Scientist: The target is signal peptidase from Cyanophyceae: MVVPFDTRLLDEVLVEQQENREQERQQVLQQVLAWLEQSGSHYGIDSAYIFGSVLRPGRFHDGSDVDLGVETMHSVKQIEAIAALSMALLREVDIVDLRYCHFAHRVREAGLLWMRDS

The starting nanobody, numbered sequentially, is: EVQLLESGGGLVQPGGSLRLSCAASGRTLGIYALGWFRQAPGKGREFVATIDWYLRSTYYGDSVKGRFTISRDNSKNTAYLQMNSLRAEDTAVYYCAALVRYTTNIGDESKYAYWGQGTQVTVSS

Predicted complex (target, then binder):
């Protein structure tokens, strides 16, 4: 007689891992929004879209990067901005300038818009 | 374009409960938050509650804290407003509204880009 595998302990670990990843996703998203508010003007960013897995519950993990599409930016500072945000998040970051991006319409359609309040 | 459809309004006795629903359709991927405002006869529009889509934070107007609960279905573009311990002064047209950008001014109606047609809630003995 084979004893059925009890999945209750495994299920509890998997639920806890999902909850931890969700907390991390929310923390990272808050950090991006705070960085835009606090540092965005230094890089000429007045309007941006956050997109990608950071917006998707269940899709964001330790290895996930963060994607940002900017409507404005000081082009000469783009690499500096990528490095600064990447260090703030301890994650790989991509910042694309939507003025020169052939898929900008998709980013604007699906992304979370941040704009500097007056 | 985003369309918002409210449901669940009606007539209820004081102390009773109602549950409002707001279903969003159209280009819903850009929705940051769904919330509720209300307008009583002869008054301006008052903030009731909002739940954001990404940070999962809830916000309530002072007059409804402790009595109303806003929630959402994680798999749907739908927000729910559970209204308990209803009073005559809760009588109003309740409007669903959508934010399509991040803001810290969650109770400011001018920040909401899309609005439903409204559903009547009447609290009367």
């Amino acid at each position: 007689m084979v004893v059925p595998f009890d999945t209750r302990l495994l299920d509890e670990v998997l639920v806890e891992q999902q909850e931890n990843r969700e907390q991390e996703r929310q923390q990272v998203l808050q950090q991006v929004l705070a960085w835009l508010e606090q540092s965005g003007s230094h890089y000429g960013i007045d309007s941006a879209y956050i997109f990608g897995s950071v917006l998707r519950p269940g899709r964001f993990h330790d290895g996930s990067d963060v994607d940002l599409g900017v409507e404005t930016m000081h082009s000469v500072k783009q690499i500096e901005a990528i490095a600064a945000l990447s260090m703030a998040l301890l994650r790989e970051v991509d910042i694309v300038d939507l003025r020169y991006c052939h898929f900008a319409h998709r980013v604007r359609e699906a992304g979370l818009l941040w704009m500097r309040d007056s | 374009e985003v369309q918002l459809l409210e449901s669940g309004g009606g007539l209820v006795q004081p102390g009773g409960s109602l549950r409002l629903s707001c279903a969003a359709s159209g280009r819903t991927l850009g929705i940051y938050a769904l919330g509720w405002f209300r307008q009583a006869p002869g008054k301006g529009r008052e903030f009731v509650a909002t739940i954001d889509w990404y940070l999962r934070s809830t916000y309530y107007g002072d007059s409804v804290k402790g009595r109303f609960t806003i929630s959402r279905d994680n798999s749907k573009n739908t927000a729910y407003l559970q209204m308990n311990s209803l009073r005559a002064e809760d009588t109003a047209v309740y409007y669903c509204a959508a934010l399509v950008r991040y803001t810290t001014n969650i109770g400011d109606e001018s920040k909401y880009a899309y609005w439903g047609q409204g559903t009547q809630v009447t609290v009367s003995s």

Colleague: All structures and effects on binding here come from a computer model, not from measurement.

Scientist: The first step is R27K, G30K, Y32L and Y102M. Binder R27 forms a salt bridge with target E109, which G30 grazes; Y32 rests on target L112, and Y102 on target L33 and W114. What happens?

Colleague: The modelled interface deteriorates sharply, and no reliable pose emerges. Losing two aromatic rings from hydrophobic surfaces may be responsible.

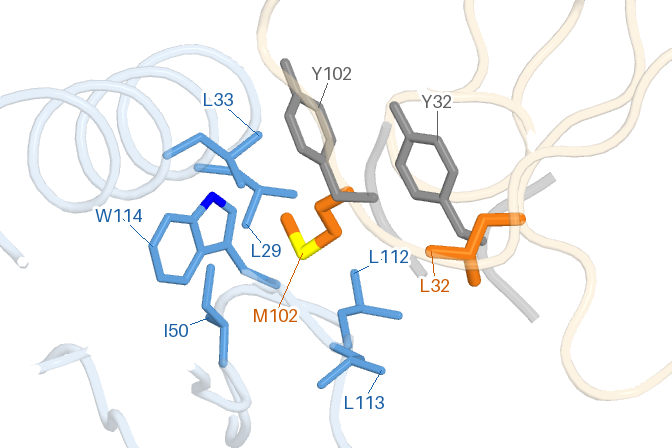
Y102M and Y32L near target L33, L112 and W114, with old side chains gray, new ones orange and target residues blue. In every panel, a dashed line is a polar contact in that particular model; the text follows the consensus of the predictions, so the two can differ.

Scientist: What about R27Y, Y32R, Y54E and Y102S? Binder Y54 lies against target L55 and L112, with a backbone hydrogen bond to target R25.

Colleague: Again there is a large deterioration, with no dependable pose. Charges at 32 and 54 probably suit those leucines poorly, though no mutation is isolated.

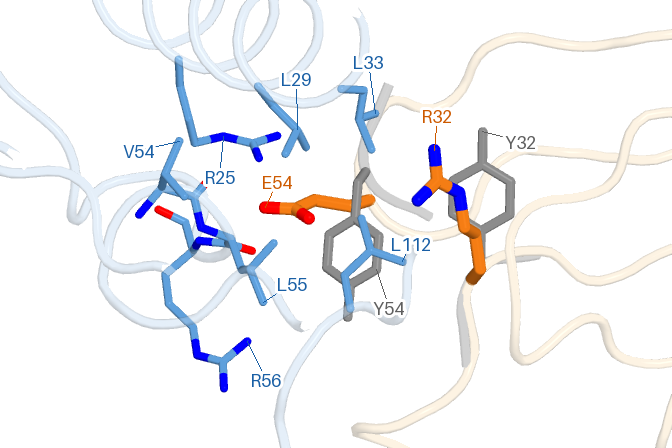
Y54E and Y32R, overlaid on the earlier pose, near target R25, L55 and L112.

Scientist: And L29K with Y102I? Binder L29 skims target E109 and A110, while Y102 also hydrogen-bonds to target L113, backbone to backbone.

Colleague: The modelled interface deteriorates, leaving the new contacts uncertain. Branched isoleucine may be a poor substitute for a flat ring.

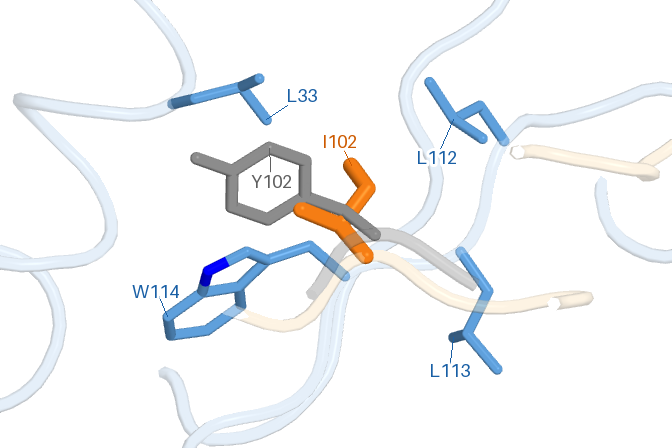
Y102I beside target L33, L113 and W114.

Scientist: Next come L29S, R56G, S57N and N105R. Binder R56 pairs with target E22 but sits near the like-charged target R25. S57 has no stable contact, and N105 brushes target D117.

Colleague: The modelled interface holds about level, so the starting sequence remains the working design. Positions 56, 57 and 105 make no lasting contact, and binder R27 loses its salt bridge. Relieved repulsion may offset the lost attractions.

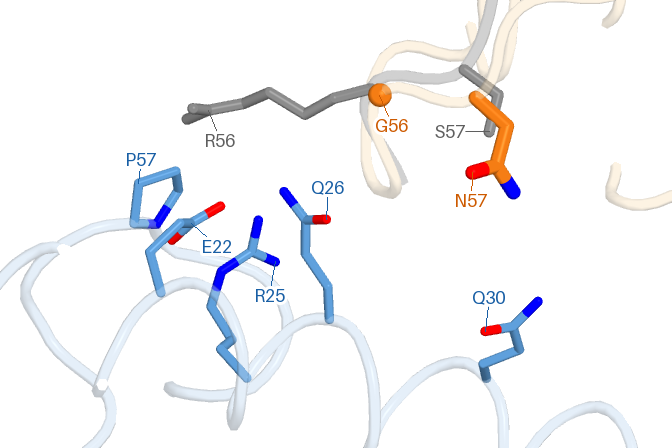
R56G and S57N near target E22, R25, Q26 and Q30.

Scientist: How about L29D, L55T, V100A and R101H? Binder L55 leans on target L29 and Q30, and V100 grazes target L113. R101 covers target L113 and M115, bonds to the latter's backbone and pairs with target D117.

Colleague: These make the modelled interface deteriorate severely, with no trustworthy placement. Losing both hydrophobic packing and a charge pair could account for it.

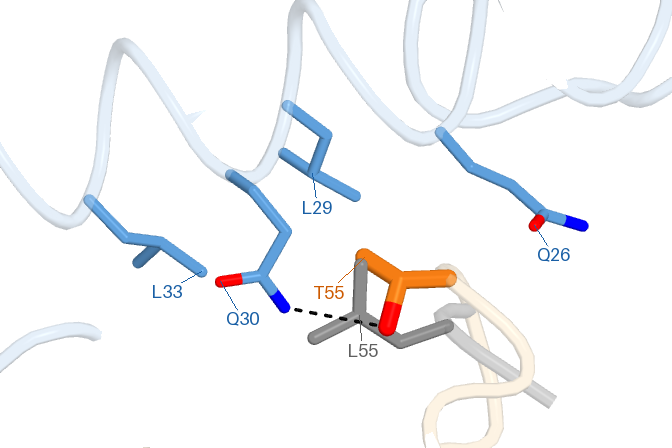
L55T near target Q26, L29 and Q30.

Scientist: Suppose R56G and S57N come with W53G and T104R, at two binder positions without stable target contacts?

Colleague: The modelled interface improves, and this becomes the working design. Binder G56 and N57 lightly touch target Q26 and Q30 respectively, G53 and R104 make no consistent contact, and R27 loses its salt bridge. These contacts don't explain the gain.

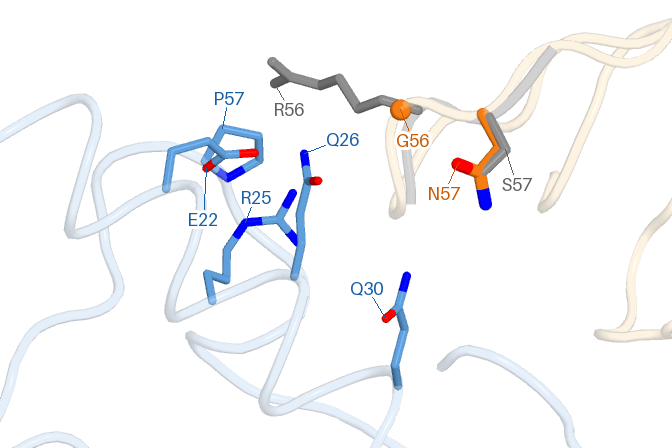
R56G and S57N beside target E22, R25, Q26 and Q30.

Scientist: From there, what do R27D and Y102G do? Binder R27 now lies against target E109 and bonds to its backbone; Y102 retains target L33 and L113.

Colleague: The modelled interface deteriorates greatly, and the pose is unresolved. Aspartate may repel the glutamate, while glycine offers no side chain for packing.

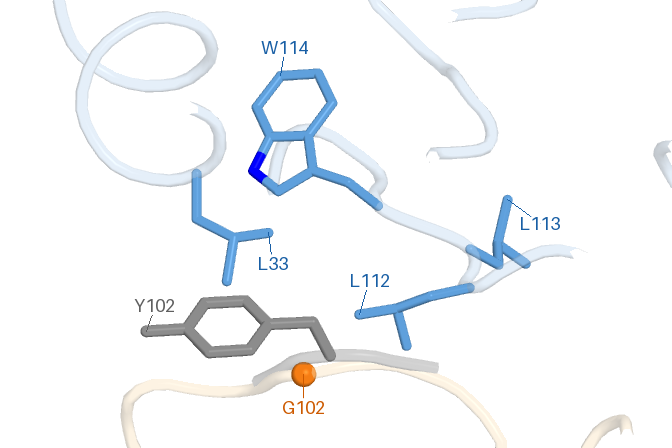
Y102G, overlaid on the earlier pose, near target L33 and L113.

Scientist: And neutral amides at those same contacts, R27N and Y102Q?

Colleague: The deterioration is large here too, without a credible pose. Charge repulsion therefore seems unnecessary for such a loss; both steps remove the arginine and the ring.

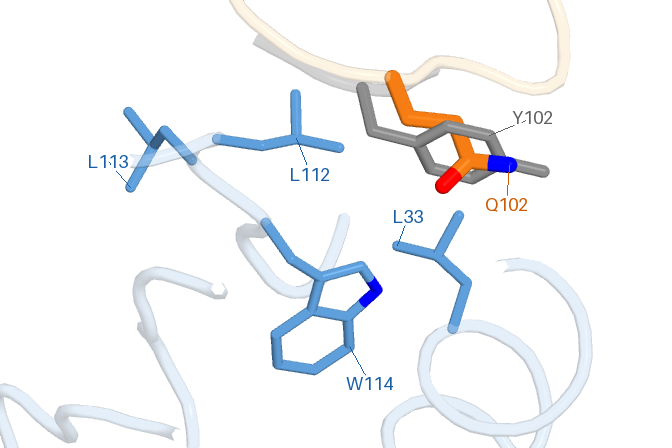
Y102Q, overlaid on the earlier pose, near target L33 and L113.

Scientist: What of G30M and Y54G? Binder G30 skims target E109 and G111, and Y54 nestles among target L29, L55 and L112.

Colleague: The modelled interface deteriorates steeply. No pose is reliable, but stripping the ring from that leucine cluster is a plausible cause, as is crowding at 30.

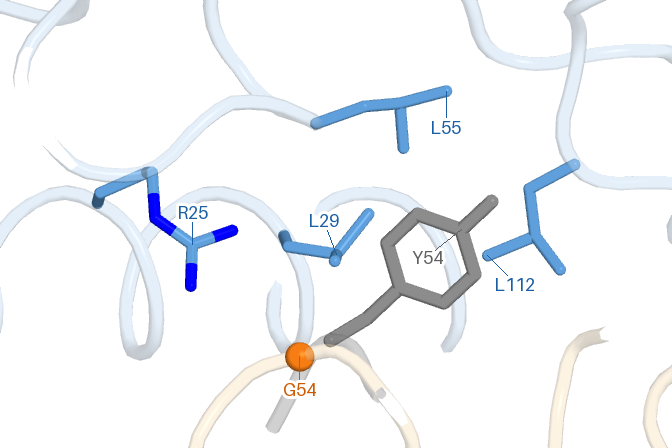
Y54G, overlaid on the earlier pose, near target L29, L55 and L112.

Scientist: Then Y54P and R101K, replacing that ring and the arginine paired with target D117?

Colleague: Together they cause a plain deterioration. Binder P54 keeps the backbone bond to target R25 but, of the three leucines, only L55. K101 still meets target L113 but loses the hydrogen bond and salt bridge, suggesting that positive charge alone cannot replace arginine's reach and bonding geometry.

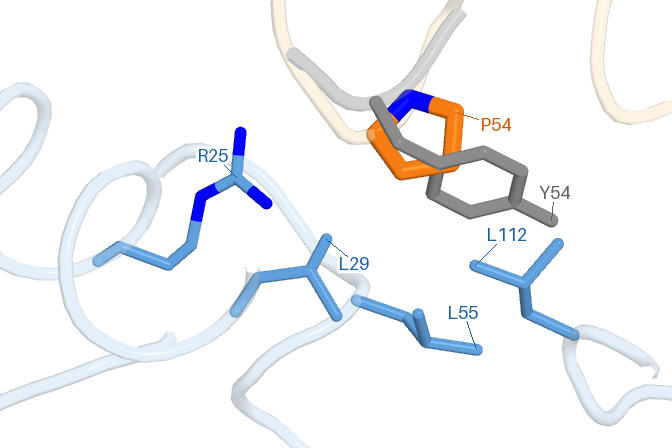
Y54P near target R25, L29, L55 and L112.

Scientist: What if G30R and Y54R put arginines by target E109 and the leucine cluster?

Colleague: The modelled interface deteriorates heavily, and the binder's placement is uncertain. Burying a charge among leucines is probably costly.

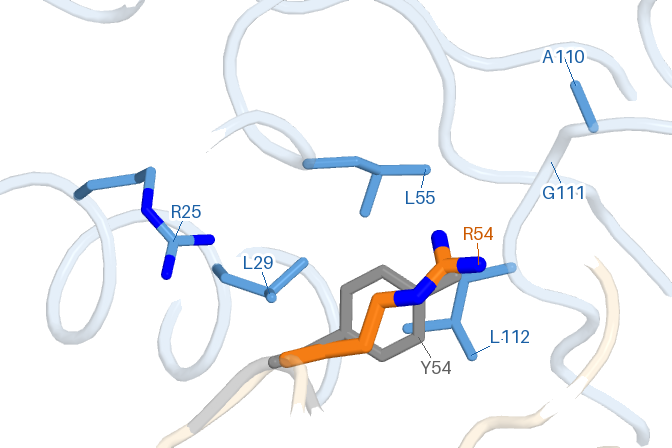
Y54R near target L29, L55 and L112.

Scientist: Now L29G, G53W, N105R and I106V. Binder L29 rests on target A110, N105 grazes target D117, and the other two lack regular contacts.

Colleague: The modelled interface is essentially unchanged, and the working design stays. Binder G29 only brushes target E109 to G111, the other new residues make no firm contact, and R27 regains its salt bridge, perhaps compensating for lost packing.

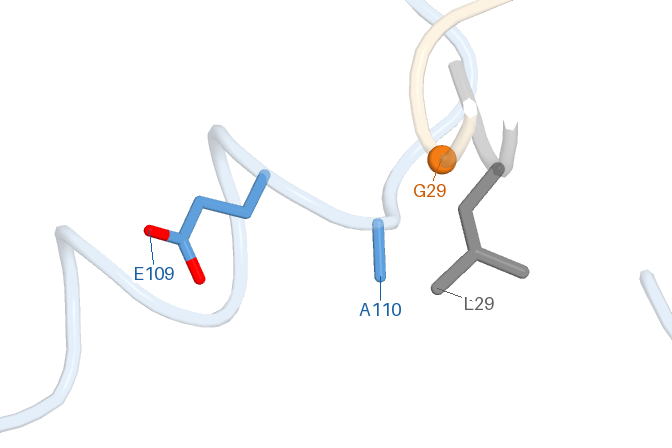
L29G beside target E109 and A110.

Scientist: And L29K with G107A? That changes the leucine on target A110 and a glycine with no stable contact.

Colleague: Here the modelled interface improves, and both mutations join the working design. Binder K29 still rests on target A110, A107 has no persistent partner, and R27 stops packing against target E109. The contacts leave the gain unexplained, but it points toward Y102I as the likelier problem when paired with L29K earlier.

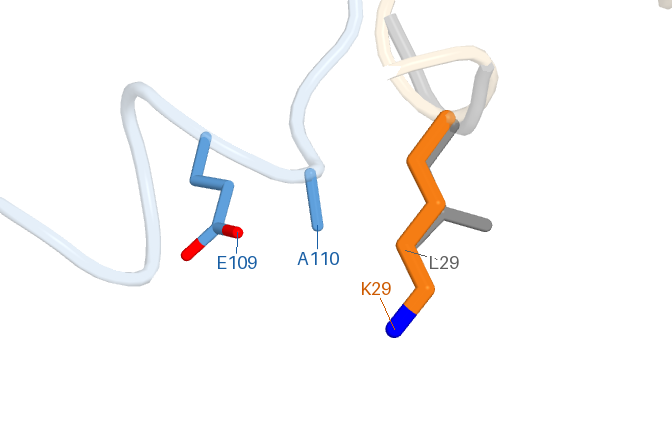
L29K beside target E109 and A110.

Scientist: What about Y54M, Y102S, R104K and N105H? Both binder tyrosines lie on target leucines, R104 now forms a salt bridge with target E37, and N105 skims target D117.

Colleague: A large deterioration follows, with no convincing pose. I suspect the missing rings, though changing R104 may contribute.

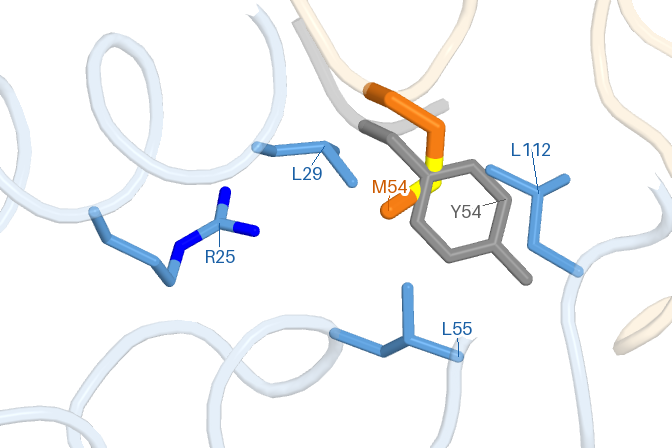
Y54M near target L29, L55 and L112.

Scientist: And G30N with Y102N, at the light contact with target E109 and the ring on target L33?

Colleague: The modelled interface deteriorates drastically. New contacts can't be assigned, but small, polar asparagine probably cannot cover the leucine as tyrosine does.

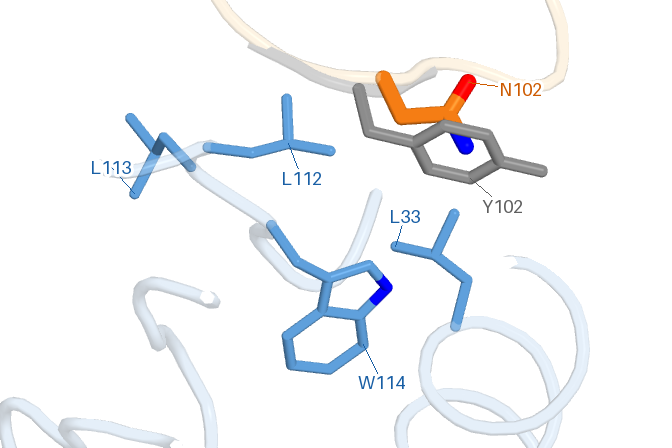
Y102N, overlaid on the earlier pose, near target L33 and L113.

Scientist: How do K29S, V100A, R101S and N105R fare? Binder K29 sits on target A110, V100 and N105 graze target L113 and D117, and R101 engages both of those plus target M115.

Colleague: The modelled interface deteriorates. Binder S29 bonds to the backbone of target E109, R27 pairs with that glutamate again, and R105 takes over the bridge to target D117. S101 keeps only target L113, so a relocated salt bridge apparently cannot replace everything R101 provides.

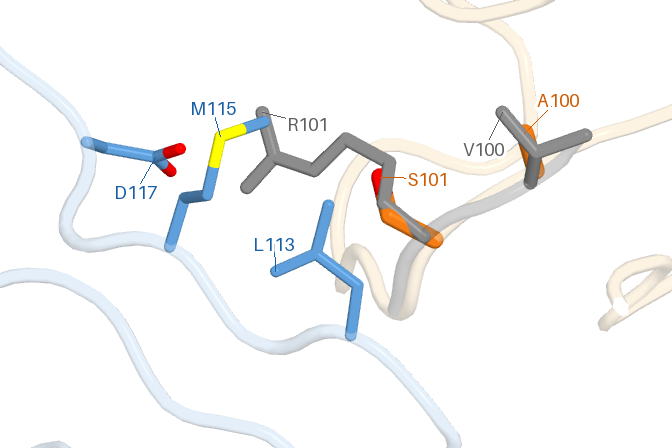
R101S and V100A near target L113, M115 and D117.

Scientist: Which design comes out best overall?

Colleague: The one carrying L29K, W53G, R56G, S57N, T104R and G107A. Its modelled interface is greatly improved over the start and is predicted with moderate confidence: EVQLLESGGGLVQPGGSLRLSCAASGRTKGIYALGWFRQAPGKGREFVATIDGYLGNTYYGDSVKGRFTISRDNSKNTAYLQMNSLRAEDTAVYYCAALVRYTRNIADESKYAYWGQGTQVTVSS

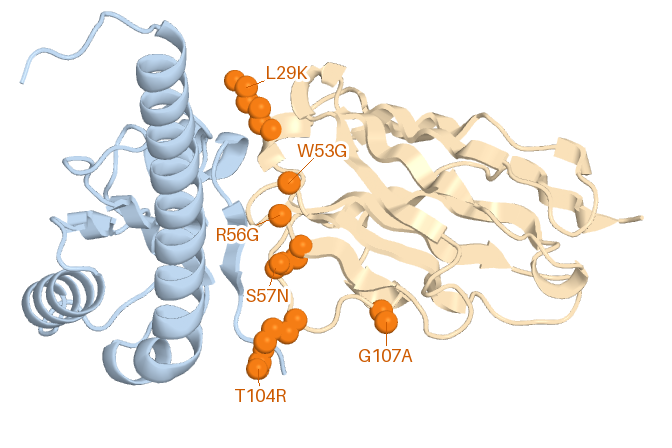
The whole final complex, with the target pale blue, the binder pale orange and side chains differing from the start as orange spheres.

Scientist: So what does this target want from a binder?

Colleague: The predictions favor aromatic rings on its leucines: binder Y54 against target L29, L55 and L112, Y32 on target L112, and Y102 on target L33, with a backbone bond to the target strand at L113. Binder L55 adds packing against target Q26 and L29.

They also favor arginine at binder 101, reaching the target's M115 backbone and D117. Binder R104 pairs with target E37 and K29 rests on target A110, though neither mutation is tested alone.

What they disfavor, always in combined mutations, is replacing R101 or trading those tyrosines for small, polar, charged or even aliphatic side chains.